Q: The target is a DUF4376 domain-containing protein from Pseudomonadota.

Target sequence: MGENQTKRHNNLRGGVYVKSIGKWFHSNDESRQQYTFLRTLDTLPPNLMWKTMDNSFVQLTKAILDELSLQLFLDEQADFTNAERHKAQMEQAESPLDYDFSDGWTETFAEVTDE

Starting minibinder sequence: SLLKAGVTVPNAGDDDDFPQAYLTPGLTLEDLVAFATVAYRILEINGKAPSFSKFMNYIRKKAELSDKEFRELRRRVKRLLQ

A: All structures and binding outcomes here are a computational model's predictions, not experimental observations.

Q: Should the binder change Asn11Leu go into the affinity-maturation round?

A: Yes; it is predicted to boost binding greatly. Asn11 sits in a binder loop and has no stable contact with the target. Leucine there rests against the target's Gln34 and Trp50, and its backbone hydrogen-bonds to Gln34. The binder's Pro19 also gains contact with target His26 and Trp50, and its Gln20 with target Phe57. A nonpolar side chain beside the tryptophan probably helps anchor the loop. This mutant becomes the running best.

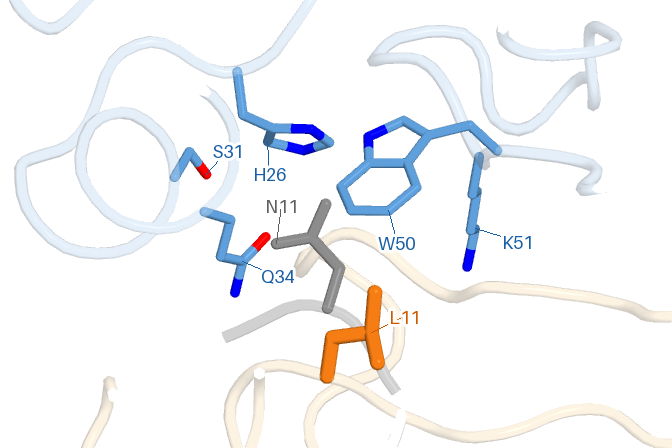
Asn11Leu, with the old side chain in gray, the new one in orange, and target His26, Ser31, Gln34, Trp50 and Lys51 in blue. Dashes in these pictures mark polar contacts in a single prediction; the text follows the consensus of the predictions, so the two can differ.

Q: Is the Ala21Leu mutant better, worse, or the same as the running best for binding the target?

A: Worse, by prediction. Ala21, on the binder's second strand, lies against target Trp50. Leucine keeps that contact and reaches target Leu48 too, but binder Ile42 loses touch with Trp50. The extra bulk may crowd a spot that a methyl group already fills.

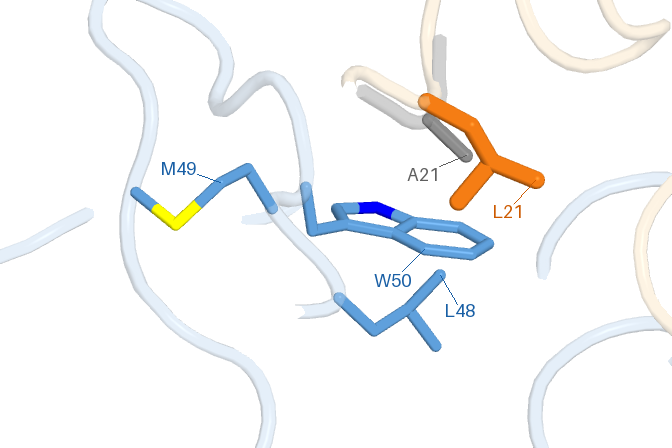
Ala21Leu beside target Leu48, Met49 and Trp50.

Q: Suppose Leu11Tyr were present. Would this become a poorer binder of the target?

A: Yes, a far poorer one in the model. Tyrosine gives up leucine's hold on target Gln34 and Trp50 and finds no lasting partner. Binder Tyr22 and Asn46 also lose their hydrogen bonds to the backbone of target Met49 and Glu30, respectively, and binder Ile42 parts from target Leu38. The ring may be too large for the space leucine occupies.

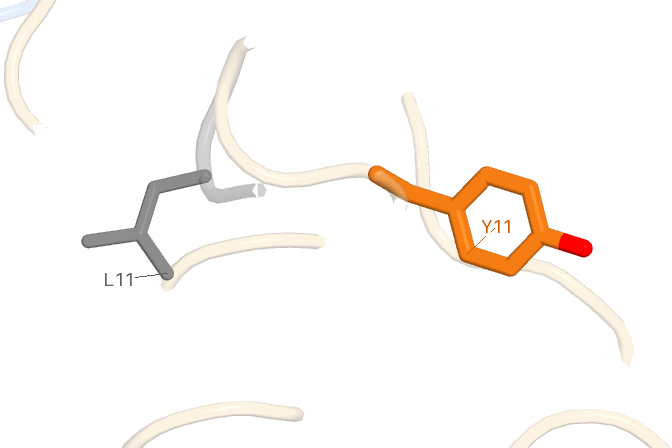
Leu11Tyr, with the old binder laid onto the new pose and no target residue near enough to draw.

Q: Does Tyr22Ile make this binder stickier to the target?

A: No, it is predicted to be less sticky. Tyr22, on the second strand, pairs its backbone with target Met49 and lies across Met49 and Phe57. Isoleucine retains the pairing and the Phe57 contact but no longer nestles against Met49. Binder Gln20 also leaves target Phe57, and binder Asn46 leaves target Glu30. In this pose, a shorter side chain that branches near the backbone seems to cover the target strand less well.

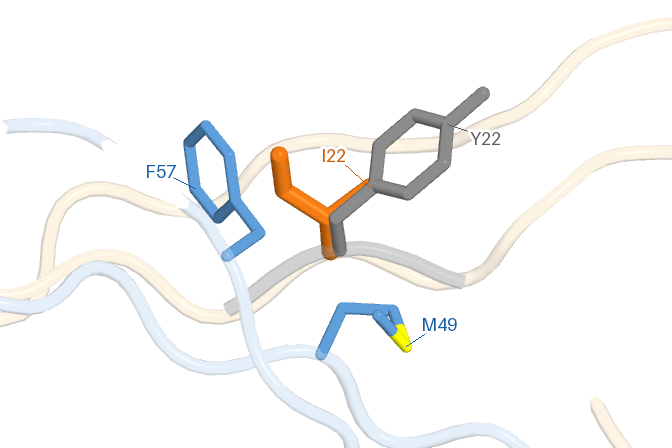
Tyr22Ile with target Met49 and Phe57.

Q: Is Val38Trp harmful or helpful?

A: Very harmful, according to the prediction. Val38, on the binder's first helix, fits against target Leu41 and Pro45. With tryptophan, the model cannot place the binder reliably, so there are no new contacts to interpret. The double ring plausibly overfills this nonpolar patch.

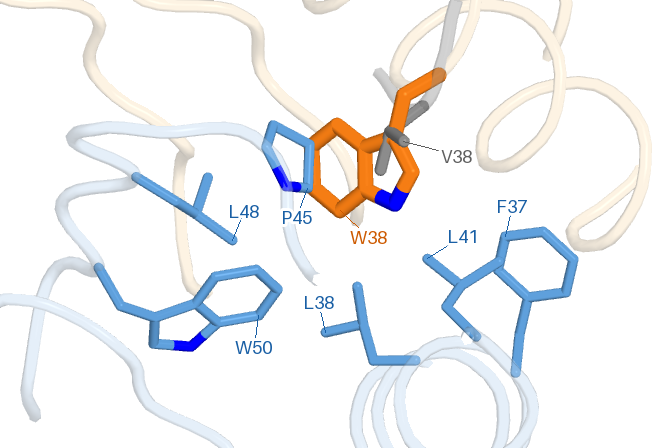
Val38Trp among target Phe37, Leu38, Leu41, Pro45, Leu48 and Trp50.

Q: I need a binder at least as good as the running best. Does the mutant with Gln20Met and Leu27Asn clear that bar?

A: Yes, and it is predicted to surpass it. On the second strand, Met20 keeps glutamine's backbone pairing with target Lys51 and its contacts with Lys51 and Phe57. In the following loop, Asn27 touches target Asn47 as leucine does and adds a hydrogen bond to it. Binder Leu23 now meets Asn47 too, while binder Ala21 loses target Trp50 and binder Lys48 loses its salt bridge to target Glu30. Methionine may suit the aromatic ring, and asparagine the polar amide, but neither change can be credited alone. Both join Leu11 in the running best.

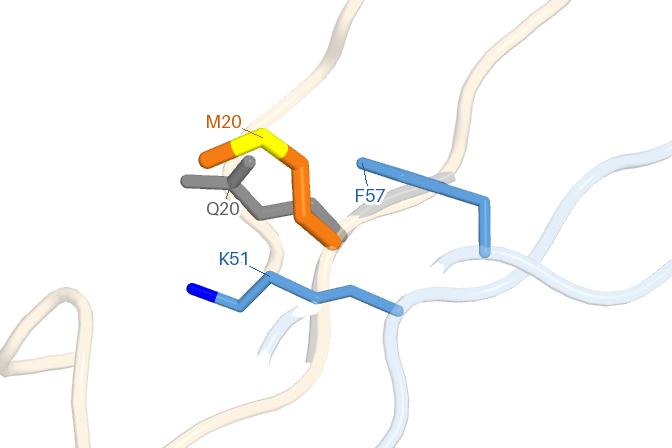
Gln20Met beside target Lys51 and Phe57.

Q: On this new background, should Leu11Tyr go into the affinity-maturation round?

A: No; it is predicted to undermine binding. Leucine's contacts with target Gln34 and Trp50 again vanish, and tyrosine settles nowhere on the target. Binder Met20 shifts its packing from target Lys51 and Phe57 to Trp50. The salt bridge from binder Lys48 to target Glu30 returns, apparently without making up the loss.

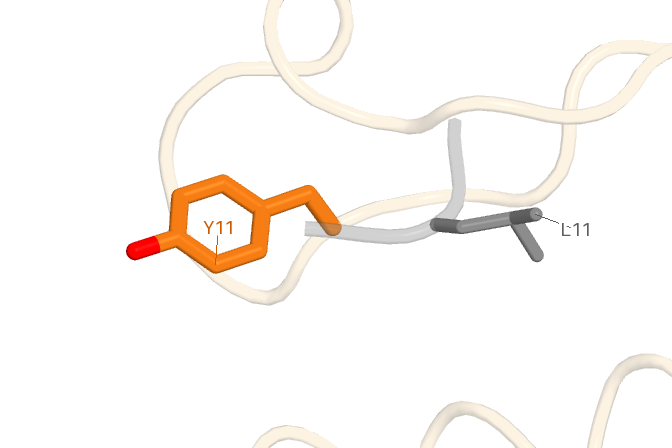
Leu11Tyr, with the earlier binder superimposed on the new pose and no target residue within drawing range.

Q: Is the Ile45Ser mutant better, worse, or the same as the running best?

A: Far worse, as modelled. Ile45, on the first helix, leans on target Phe37, whereas serine only grazes target Gln33. Binder Asn27 also loses its snug fit against target Asn47. The backbones of binder Leu11 and Asp17 gain hydrogen bonds to target Gln34 and His26, and the binder's Lys48 salt bridge reappears, which suggests that nonpolar cover for Phe37 matters more than these polar gains.

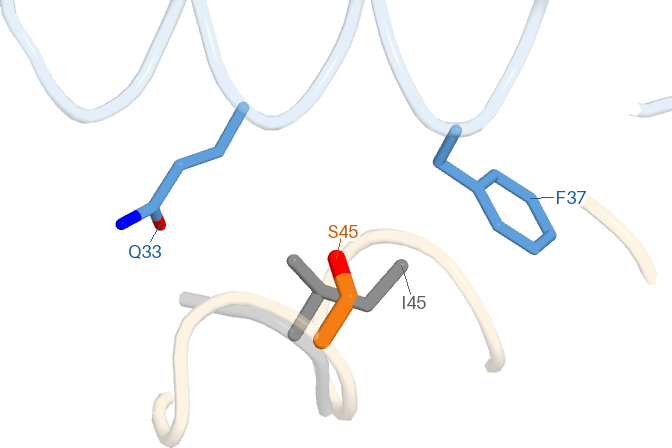
Ile45Ser with target Gln33 and Phe37.

Q: Suppose Ile42Thr were present. Would this become a poorer binder?

A: Yes, a much poorer one is expected. Ile42, on the first helix, sits amid target Gln34, Phe37, Leu38 and Trp50. The threonine mutant yields no trustworthy bound arrangement. A smaller side chain with a hydroxyl probably leaves a gap and puts a polar group in largely greasy surroundings.

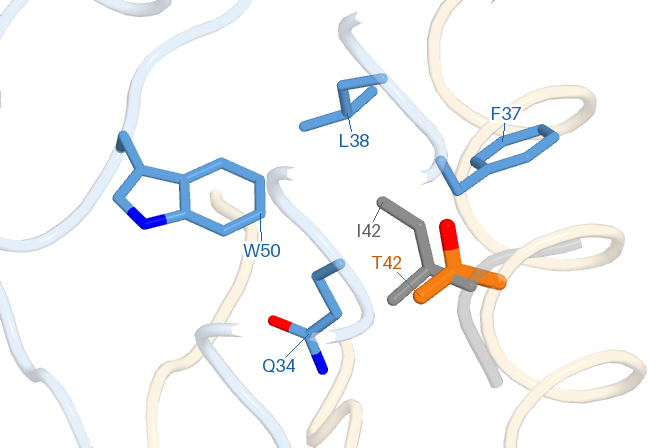
Ile42Thr among target Gln34, Phe37, Leu38 and Trp50.

Q: Does Arg41Val make this binder stickier?

A: No, less sticky in the prediction. Both residues touch target Phe37 from the first helix, and binder Asp17 gains a backbone hydrogen bond to target His26, so the contacts do not explain the drop. Arginine's long chain may cover the ring better, and valine is generally less suited to helices.

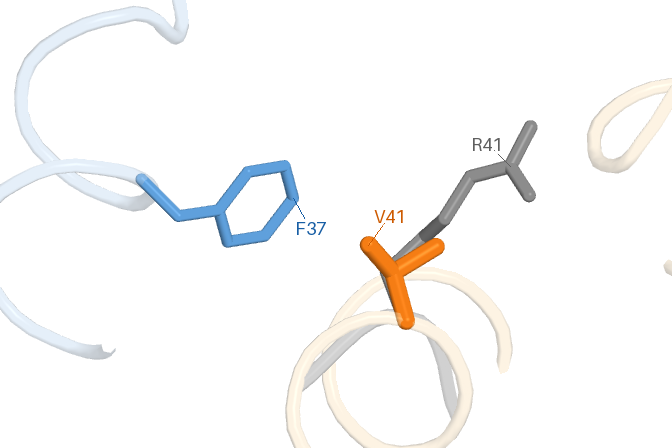
Arg41Val next to target Phe37.

Q: Is Ala34Ile together with Val38Asp harmful or helpful?

A: Very harmful, the model suggests. On the first helix, Ala34 meets target Pro45, and Val38 meets target Leu41 and Pro45. With both changed, the binder's placement becomes uncertain. Burying a charge in that nonpolar patch is a likely cost, and isoleucine could crowd the proline, but this mutant cannot separate the effects.

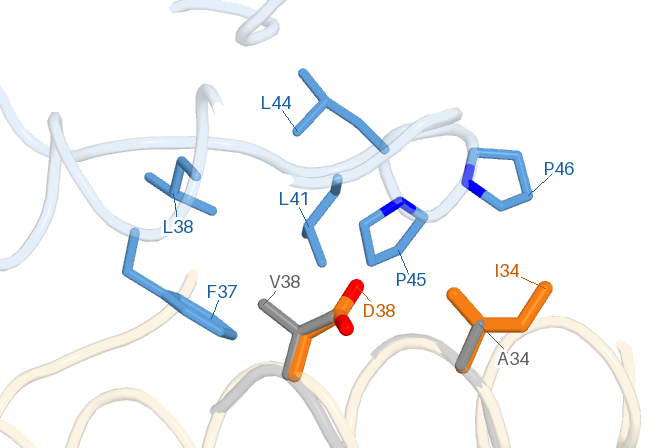
Ala34Ile and Val38Asp laid onto the earlier design's pose, with target Phe37, Leu38, Leu41, Leu44, Pro45 and Pro46.

Q: I need to at least match the running best. Does the Val38Ser mutant clear that bar?

A: No, it is predicted to fall far short. Valine's fit against target Leu41 and Pro45 gives way to a complex the model cannot settle. Since small, polar serine and bulky tryptophan both fare badly, the site appears to need a nonpolar side chain of modest size.

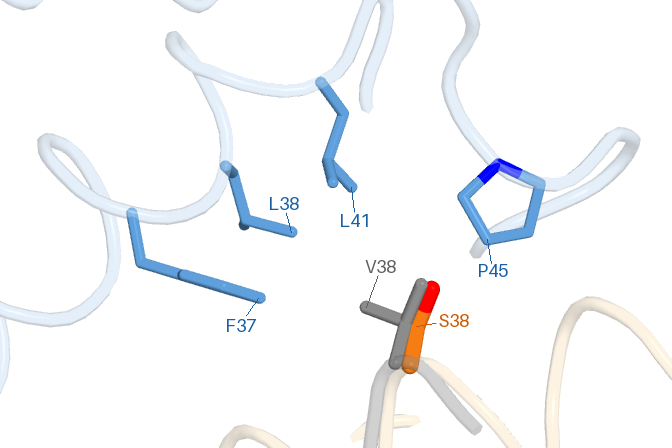
Val38Ser with target Phe37, Leu38, Leu41 and Pro45.

Q: Should Phe18Val go into the affinity-maturation round?

A: No; it seems to weaken the computed binding. Phe18, in a binder loop, lies against target Asn28 and Glu30. Valine instead makes a backbone hydrogen bond to target Lys51. Binder Asp17 gains a hydrogen bond to target His26 and the binder's Lys48 salt bridge returns, while binder Asn27 sits less closely against target Asn47. Losing the ring's broad surface may outweigh the polar gains.

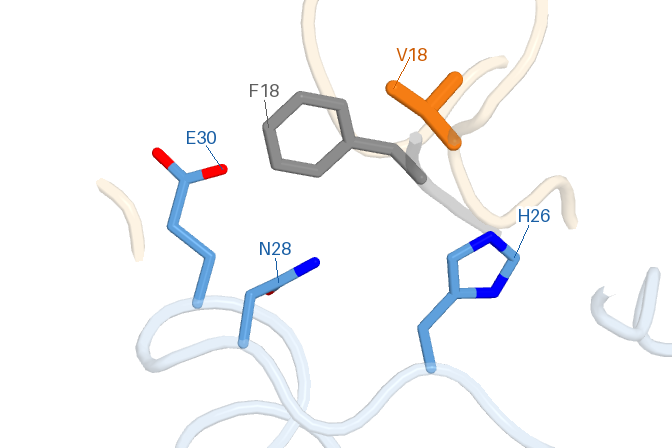
Phe18Val near target His26, Asn28 and Glu30.

Q: Is the Tyr22Leu mutant better, worse, or the same as the running best?

A: About the same in predicted binding, though the pose shifts. Leucine trades tyrosine's backbone pairing with target Met49, and its contacts with Met49 and Phe57, for contact with target Asn47. Backbone pairing with target Lys51 passes from binder Met20 to Pro19, Met20 reaches target Leu48 and Trp50, and binder Leu11 leaves target Gln34 and Trp50. This rearrangement may compensate in a way isoleucine does not. The running best keeps Tyr22.

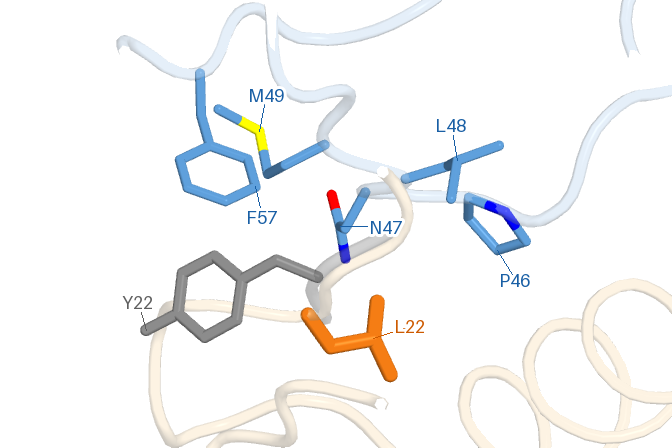
Tyr22Leu with target Pro46, Asn47, Leu48, Met49 and Phe57.

Q: Suppose Leu11Ala were present. Would the binder be poorer for it?

A: Yes, poorer by prediction. Alanine holds neither target Gln34 nor Trp50, and binder Met20 no longer rests against target Lys51 and Phe57. Alanine is probably too short, just as asparagine seems too polar and tyrosine too bulky.

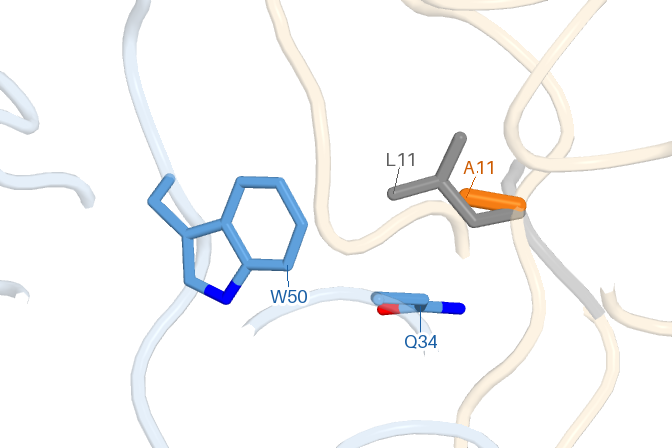
Leu11Ala beside target Gln34 and Trp50.

Q: Does Ile45Lys make this binder stickier?

A: No, it is expected to be far less sticky. Isoleucine covers target Phe37, while the lysine mutant has no dependable docked position. Taken with serine, this suggests that the ring wants a nonpolar partner here, and that a flexible chain with a charged tip is no substitute.

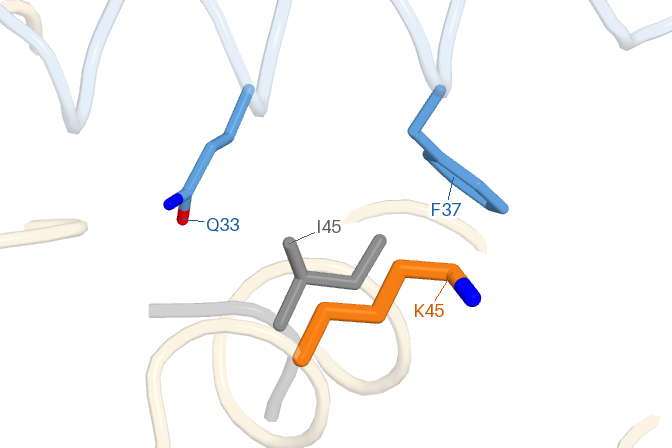
Ile45Lys near target Gln33 and Phe37.

Q: Is Thr24Pro harmful or helpful?

A: Helpful, the prediction indicates. Thr24, in the loop just after the second strand, only brushes target Asn47 and Met49, whereas proline sits firmly against Met49. Its nonpolar ring may suit the methionine and stiffen the loop. Binder Asp17 also gains a hydrogen bond to target His26, although binder Asp14 comes near the like charge of target Glu30. Pro24 is carried into the running best.

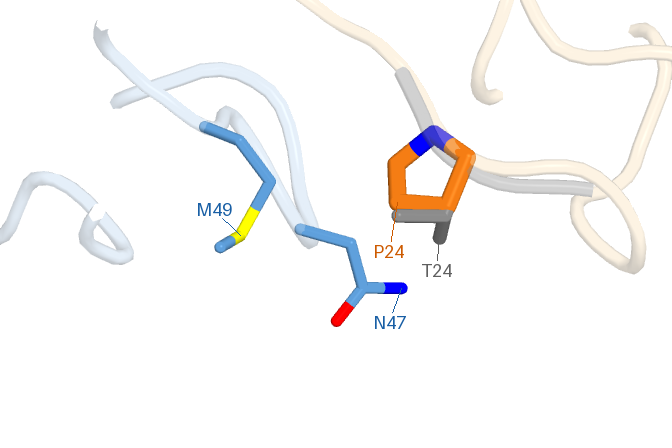
Thr24Pro with target Asn47 and Met49.

Q: I need something at least as good as this running best. Does the Phe35Ile mutant clear that bar?

A: No, its predicted binding falls far short. Phe35, on the first helix, presses against target Leu48. Isoleucine touches both Leu48 and target Pro45. Elsewhere, binder Leu11 loses target Gln34, binder Asp17 switches to bonding target His26 through its backbone, and binder Asp14 moves away from target Glu30. These contacts do not readily explain so large a drop. The ring may fill space or support the helix in a way isoleucine cannot.

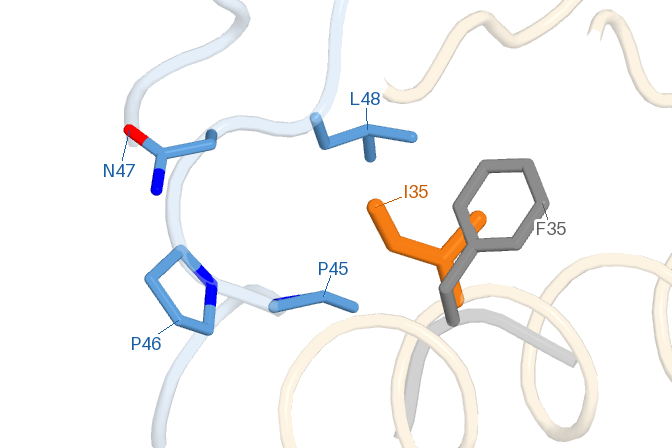
Phe35Ile beside target Pro45, Pro46, Asn47 and Leu48.

Q: Should Ile42Leu go into the affinity-maturation round?

A: Optional; predicted binding seems unaffected. Leucine meets the same target residues, Gln34, Phe37, Leu38 and Trp50, and binder Ile45 gains contact with target Gln33 and Gln34. Set beside threonine, this suggests that size and nonpolar character matter more here than branching. The running best keeps Ile42.

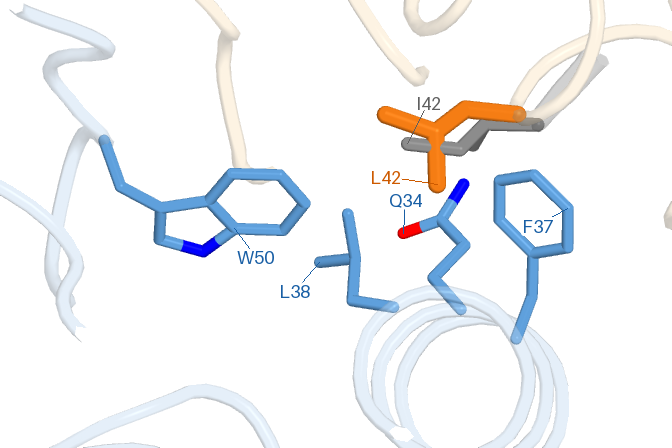
Ile42Leu among target Gln34, Phe37, Leu38 and Trp50.

Q: Which design ranks best overall?

A: The one carrying Asn11Leu, Gln20Met, Thr24Pro and Leu27Asn. It is predicted to bind far better than the start, and its interface is modelled with confidence.

Its sequence: SLLKAGVTVPLAGDDDDFPMAYLPPGNTLEDLVAFATVAYRILEINGKAPSFSKFMNYIRKKAELSDKEFRELRRRVKRLLQ

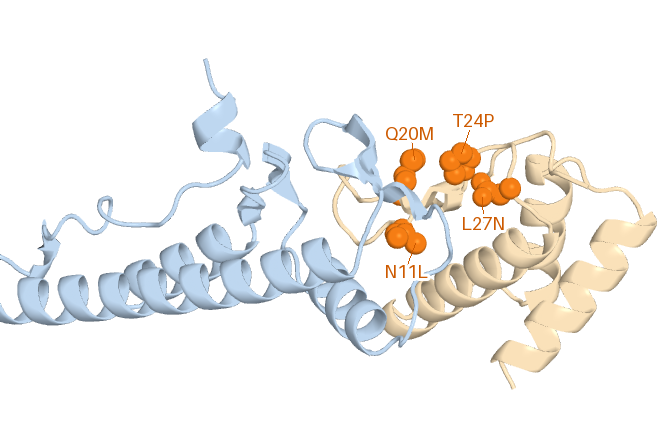
The whole final complex, with the target pale blue, the binder pale orange, and side chains that differ from the start as orange spheres.

Q: What does this target want from a binder?

A: The predictions favor a closely fitted nonpolar face on the binder's first helix. That means phenylalanine at 35 against target Leu48, compact valine at 38 against target Leu41 and Pro45, isoleucine or leucine at 42 by target Phe37 and Trp50, and isoleucine at 45 over Phe37. Arginine is preferred to valine at 41.

They also favor a binder strand that pairs backbones with target Met49 and Lys51, with small alanine at 21 and tyrosine at 22, where leucine is tolerated in a shifted pose. In the loops, they prefer leucine at 11 against target Gln34 and Trp50, phenylalanine over valine at 18, and proline at 24 against target Met49. Binder Met20 and Asn27 are supported only as a pair.

The changes to avoid, on these predictions, are polar or charged side chains at binder positions 38, 42 and 45, oversized ones at 11, 21 and 38, a tiny or polar one at 11, and isoleucine in place of the rings at 22 and 35.